Designing a nanobody against the toxin RelE

The target is the addiction module toxin RelE from the Parcubacteria group.

Target sequence: MKIVILFTVHTFLDKLDAPVRSEAYKLLDLLEQYGHSLSMPVAKPIGGGLWELRLTGRPQIRMLYSFCDGFPVVVIALQKQRSALPQSAIELAKRRFSEYCK

Starting nanobody, numbered sequentially along the chain: QVQLVESGGGLVQAGGSLRLSCAASGRYFYPPFMGWFRQAPGKEREIVGAIRIPKGFTYYADSVRGRVTISRDYAQNTVYLQMNSLKPEDTAVYYCAAKDSPGSGIPPKPEEYDYWGQGTQVTVSS

Co-folded model of the target and the binder:
């Protein structure tokens, strides 16, 4: 196994309706398979070493991740409410990743 | 849907040994910071030992030092607590716990752990 999801991300995913959760896990399976090679439209770099997995449709889900020792760690999942990610979510993701990957 | 499930508890005579298991399950659930805690009747939950995975850092409480060993089976996503030279004072419910961050200090405290198993009873008879 080469991908890690923080407990808070598991909690978020467990609250999703089953079809949406299944689609979220399909994206995570792609991330496990392709790692750094995963790109638009599925994954978007958002700066500072952070990446965004993009589940489109309804609801729109975003999962923020970065790489620790070569493997992805997903530190936030959220439902997108507007066209841009909140800066507070980006800062939280950076803090969580820094605390995880020491 | 993630779970921590303890097993291996039971009744054992003083001086005996038990091996507790904590199986972590859930897709992509590989918590790097895990610990074993115990709670005897009428007492507060206390640390037994903790481990950081994969670059293992271990901690053992003074009350069990030299008698317990924490280990990991990566293939089964399972953490073990080997307990030897058991004493009646070791009688308790033993809990496996996990967290996402390294925490703030030593000894590791229960408040730092985000996810808990349901516990397994260990009873040591004299």

All structures and binding outcomes here are computed predictions, and none is an experimental measurement.

1. The first variant mutates D to Y at position 100, in the binder's CDR3, and ranks lower than the starting design. The aspartate lies against target L6 and F7 and hydrogen-bonds to the F7 backbone. The tyrosine variant cannot be placed reliably on the target, perhaps because a large, rigid ring fits poorly here. The start remains the working design.

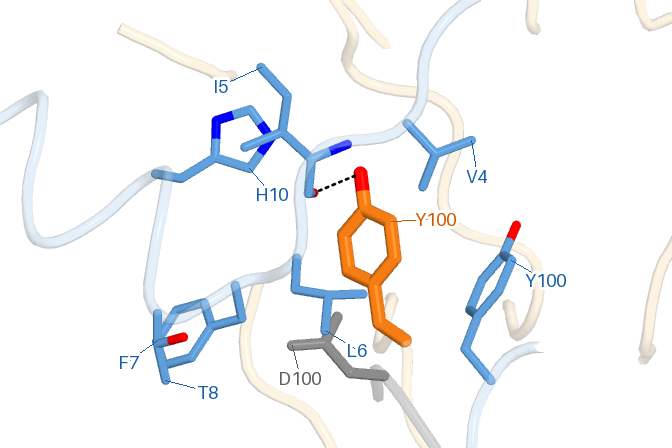
D to Y at binder position 100 near target L6 and F7, with the old side chain gray, the new one orange and target residues blue. The close-ups each come from a single predicted structure, whose polar contacts are dashed; some don't hold up in repeat predictions, and the text doesn't count them.

2. Mutating R to L at position 27, in CDR1, is predicted to impair binding. Binder R27 rests against target Y25 and forms a salt bridge with target D29, both in a helix. Leucine offers a nonpolar surface but cannot pair with a charge, which may be why the variant's placement is uncertain.

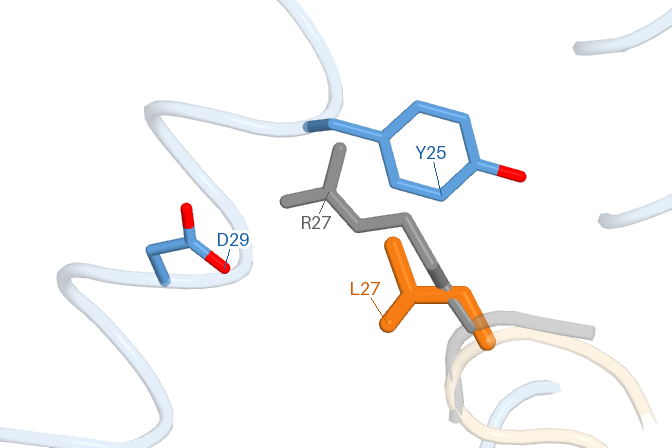
R to L at binder position 27, with target Y25 and D29.

3. This variant combines Y to D at position 28, F to E at position 29 and Y to Q at position 115, and it ranks lower. Binder Y28, in CDR1, nestles among target I3, I5, Y25, L28 and E32. Binder F29 meets target H10, and binder Y115, in CDR3, meets target F7. Replacing these rings with polar groups plausibly removes too much packing, but no single mutation can be blamed.

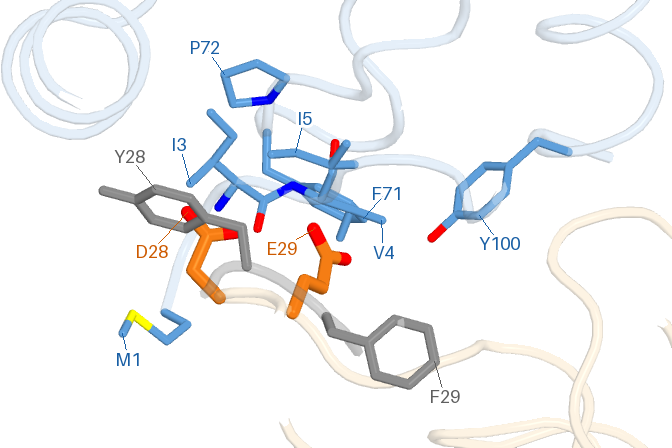
Y to D at binder position 28 and F to E at position 29, overlaid on the earlier pose near target I3, V4 and I5.

4. With P to N at position 32, in CDR1, the ranking is essentially unchanged. Asparagine touches target Y100 as proline does, while binder V2 loses contact with target F7. The site seems not to require proline, but the working design stays as it is.

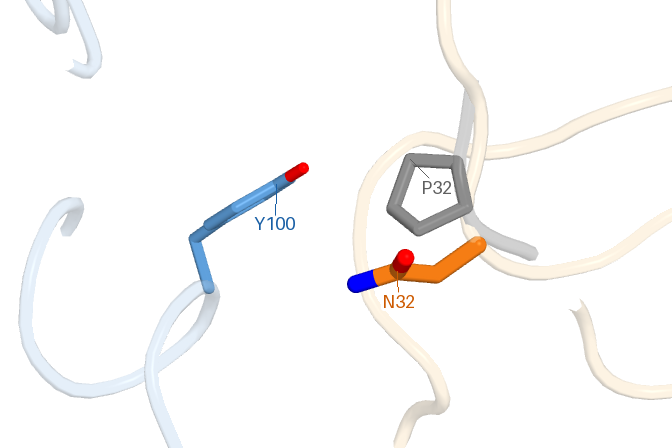
P to N at binder position 32, beside target Y100.

5. Together, I to L at position 53, F to R at position 57 and D to S at position 100 are predicted to impair binding. Binder I53 and F57, in CDR2, make no lasting contact with the target, whereas D100 sits against target L6 and F7. The variant has no dependable pose, and the cause could be the serine or an indirect effect on CDR2.

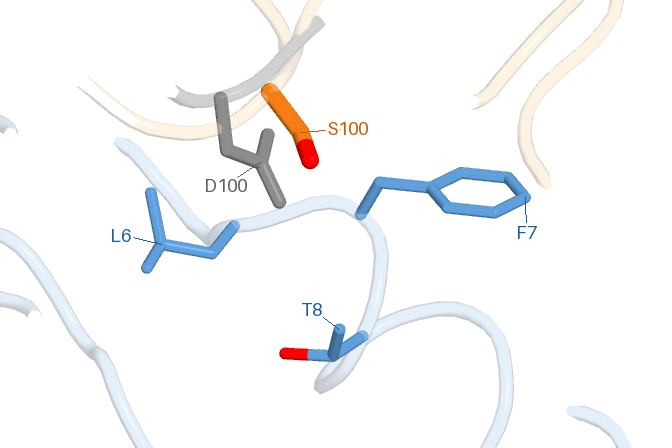
D to S at binder position 100, overlaid on the earlier pose with target L6, F7 and T8.

6. The next variant carries R to S at position 27, Y to L at position 30 and S to T at position 101. It ranks lower, and its position on the target is unresolved. Binder Y30 only grazes target I3 and V4, as binder S101 does target E99. Losing the salt bridge from binder R27 is a reasonable suspect, though this combination cannot establish it.

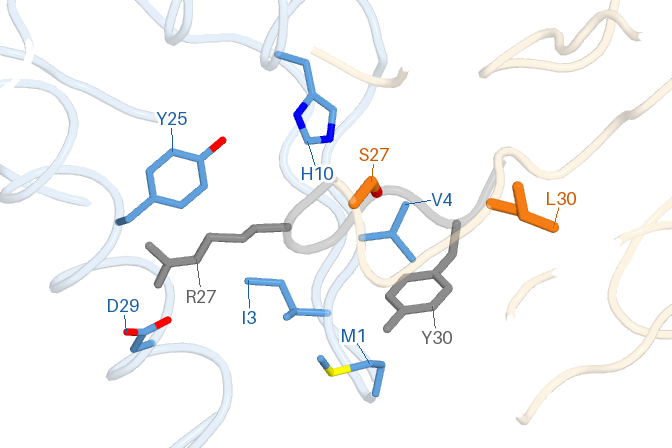
R to S at binder position 27 and Y to L at position 30, overlaid on the earlier pose with target I3, V4, Y25 and D29.

7. On its own, Y to M at position 28 ranks lower. Besides its nonpolar contacts, the tyrosine hydrogen-bonds to target D29 and E32, and its backbone pairs with that of target I5. Methionine is hydrophobic but has neither ring nor hydroxyl. The variant finds no clear pose, suggesting that hydrophobicity alone is insufficient.

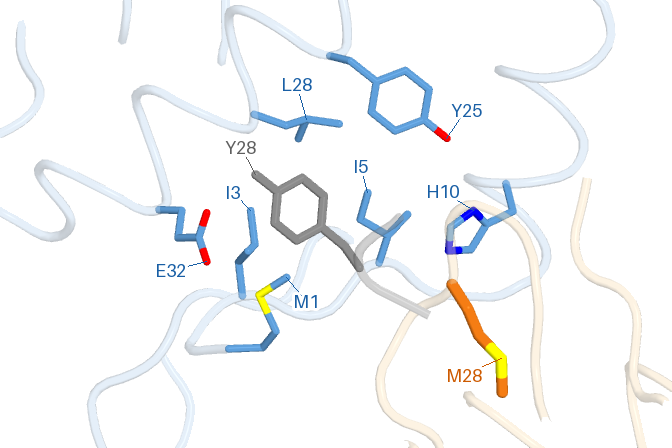
Y to M at binder position 28, overlaid on the earlier pose among target I3, I5, Y25, L28 and E32.

8. Predicted binding is also impaired by Y to A at position 28. Alanine could in principle keep the backbone hydrogen bond to target I5, yet the model cannot place the variant with confidence. The tyrosine side chain itself therefore appears important.

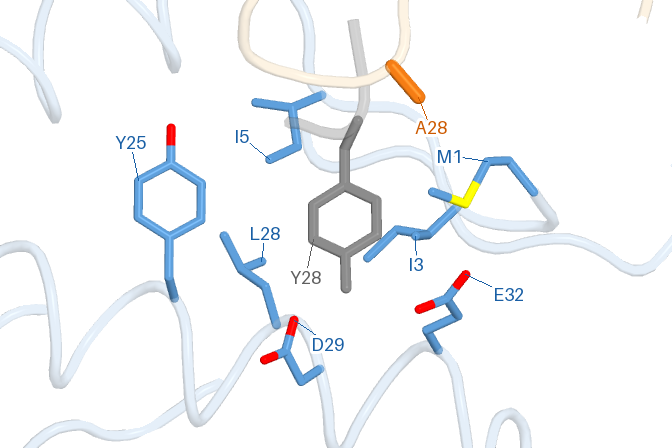
Y to A at binder position 28, overlaid on the earlier pose with target I5, Y25, D29 and E32.

9. A variant with R to V at position 27 ranks below the working design and lacks a reliable pose. Valine, like leucine and serine, is shorter than arginine and uncharged. All these results fit a need for a long, positive side chain that passes target Y25 to reach D29.

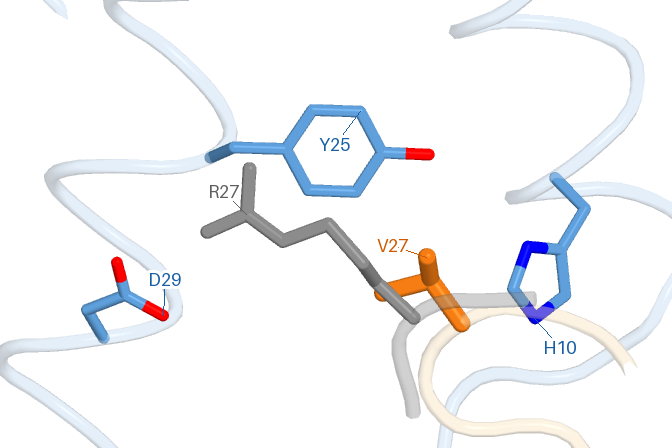
R to V at binder position 27, near target H10, Y25 and D29.

10. Combining Y to D at position 28, D to S at position 100 and D to Q at position 114 is predicted to impair binding. Binder D100 and D114, both in CDR3, touch target F7 in the working design. An aspartate at position 28 removes the ring and could repel target D29 and E32, but the unsettled pose cannot be traced to one mutation.

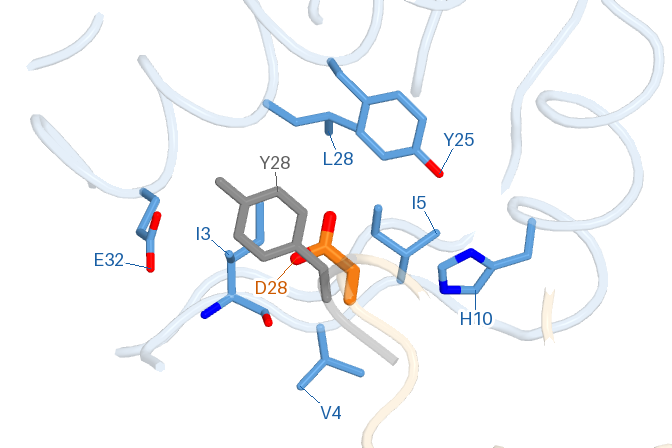
Y to D at binder position 28, overlaid on the earlier pose with target I3, I5, Y25, L28 and E32.

11. This variant carries Y to E at position 30, D to R at position 100 and Y to F at position 115. It ranks higher and becomes the working design. Where tyrosine made only glancing contact, binder E30 forms a salt bridge with target K2, touches V4 and hydrogen-bonds to target Y100. Binder R100 and F115 both lie against target F7, although position 100 gives up L6 and the backbone hydrogen bond. Elsewhere, binder F29 gains target L6, binder P54 gains target Y100, and framework Y74 hydrogen-bonds to the target I3 backbone. Binder V2, P32 and D114 lose contact with target H10, Y100 and F7, respectively. With so much shifting, credit cannot go to any one mutation.

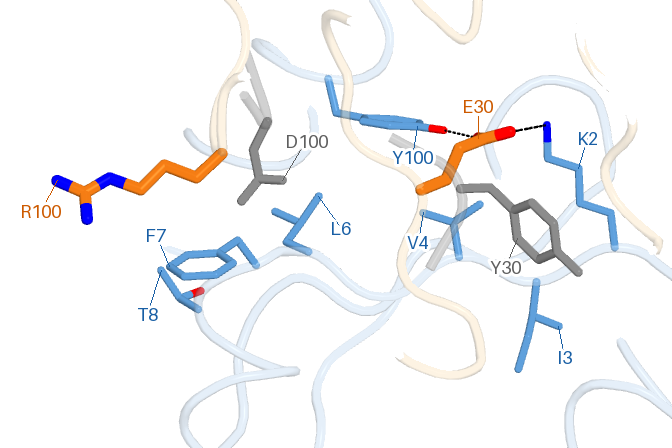
Y to E at binder position 30 and D to R at position 100, with target K2, V4, F7 and Y100.

12. Mutating K to L at position 55, in CDR2, ranks far lower than the new working design. The lysine forms a salt bridge with target D69, in a loop, and touches target K102. Leucine cannot supply that charge pairing, a likely reason the variant has no well-defined pose.

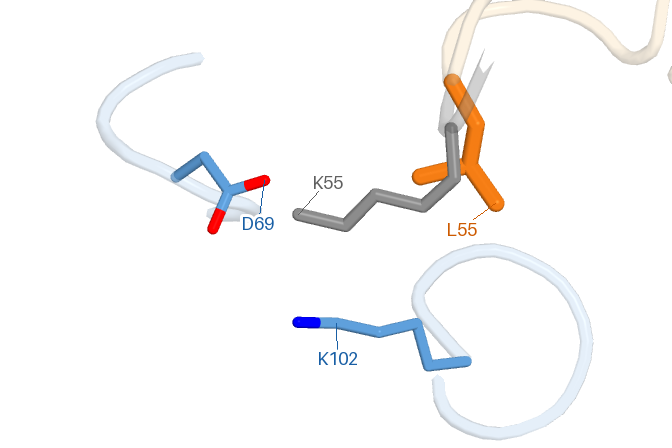
K to L at binder position 55, overlaid on the earlier pose with target D69 and K102.

13. The mutation F to L at position 29 is predicted to impair binding severely. The phenylalanine now spans target L6, F7 and H10, and with leucine the placement becomes uncertain. Since both side chains are hydrophobic, the broad, flat ring is probably what suits this partly aromatic patch.

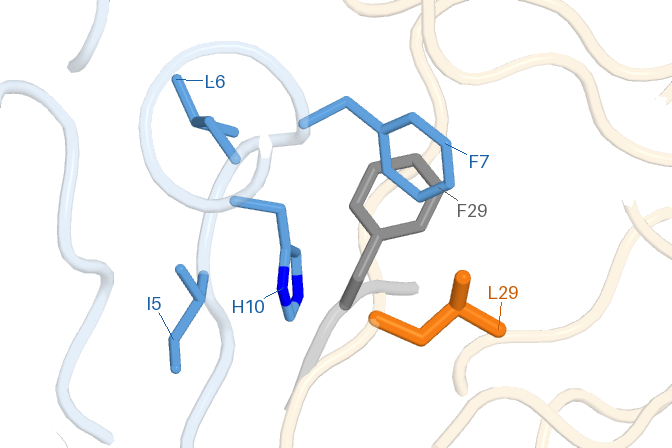
F to L at binder position 29, with target I5, L6, F7 and H10.

14. With G to S at position 26, in CDR1, the variant ranks much lower and has no trustworthy pose. The glycine merely brushes target H10, so contacts do not explain the result. Glycine may permit a backbone shape, or a close approach, that serine disfavors.

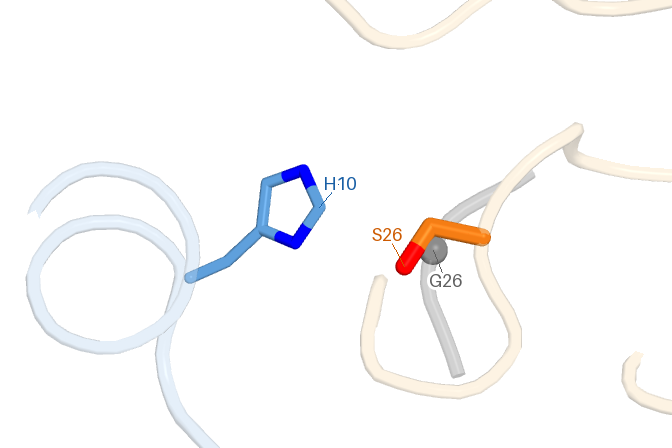
G to S at binder position 26, overlaid on the earlier pose beside target H10.

15. Mutating E to Y at position 30 restores the starting residue and is predicted to improve binding, so it is carried forward. Tyrosine keeps the contact with target V4 but loses the salt bridge to K2 and the hydrogen bond to target Y100. Binder Y74 also loses its hydrogen bond to target I3. The contacts alone do not explain the gain, though exposed polar pairs often contribute little. The improvement in variant 11 thus appears to come from position 100, position 115 or both.

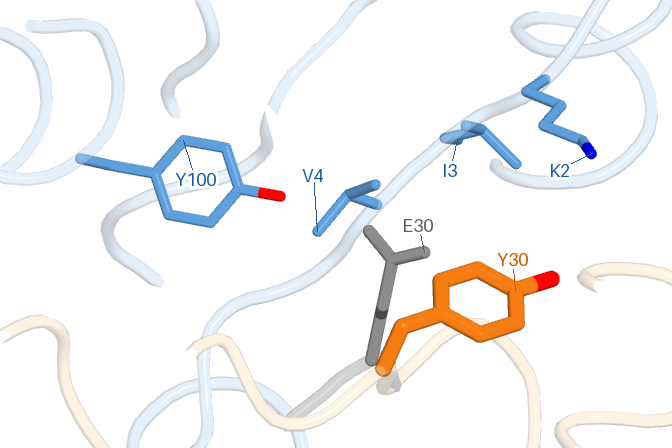
E to Y at binder position 30, with target K2, I3, V4 and Y100.

16. A variant with R to V at position 100 ranks higher and becomes the working design. Both residues contact target F7. Valine may suit that ring because it is compact and nonpolar, without the charge of arginine or aspartate or the bulk of tyrosine.

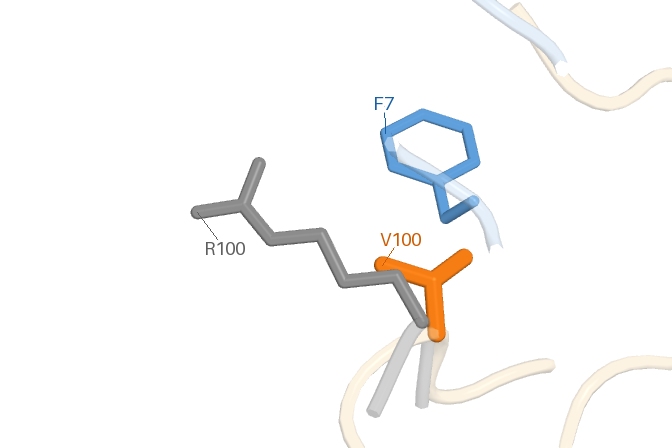
R to V at binder position 100, beside target F7.

This last variant is the best overall. It ranks far higher than the start and has a confidently predicted interface, yet differs only by D to V at position 100 and Y to F at position 115.

Final sequence: QVQLVESGGGLVQAGGSLRLSCAASGRYFYPPFMGWFRQAPGKEREIVGAIRIPKGFTYYADSVRGRVTISRDYAQNTVYLQMNSLKPEDTAVYYCAAKVSPGSGIPPKPEEYDFWGQGTQVTVSS

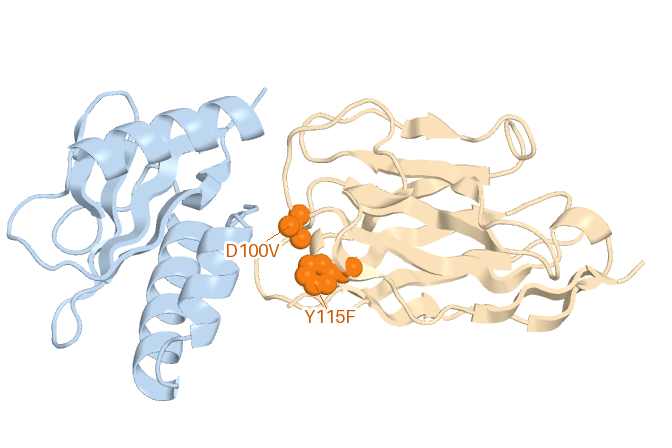
The final complex, with the target pale blue, the binder pale orange and side chains that differ from the start as orange spheres.

The predictions favor a binder whose CDR1 carries much of the interface. That means glycine at position 26, arginine at 27 for target Y25 and D29, tyrosine at 28 for the site between target I3, I5 and the helix bearing Y25 to E32, and phenylalanine at 29 against target I5, L6, F7 and H10. At binder position 30, beside target V4, tyrosine is preferred to glutamate. In CDR2, lysine at 55 answers the charge of target D69. Target F7 is best met by nonpolar CDR3 side chains, with valine at 100 and phenylalanine at 115, although the latter is never tested alone.

The predictions argue against removing the positive charge at binder position 27 or 55, replacing the ring at 28 or 29, adding a side chain at 26, or placing tyrosine at 100. Extra polar contacts do not by themselves make a design rank higher.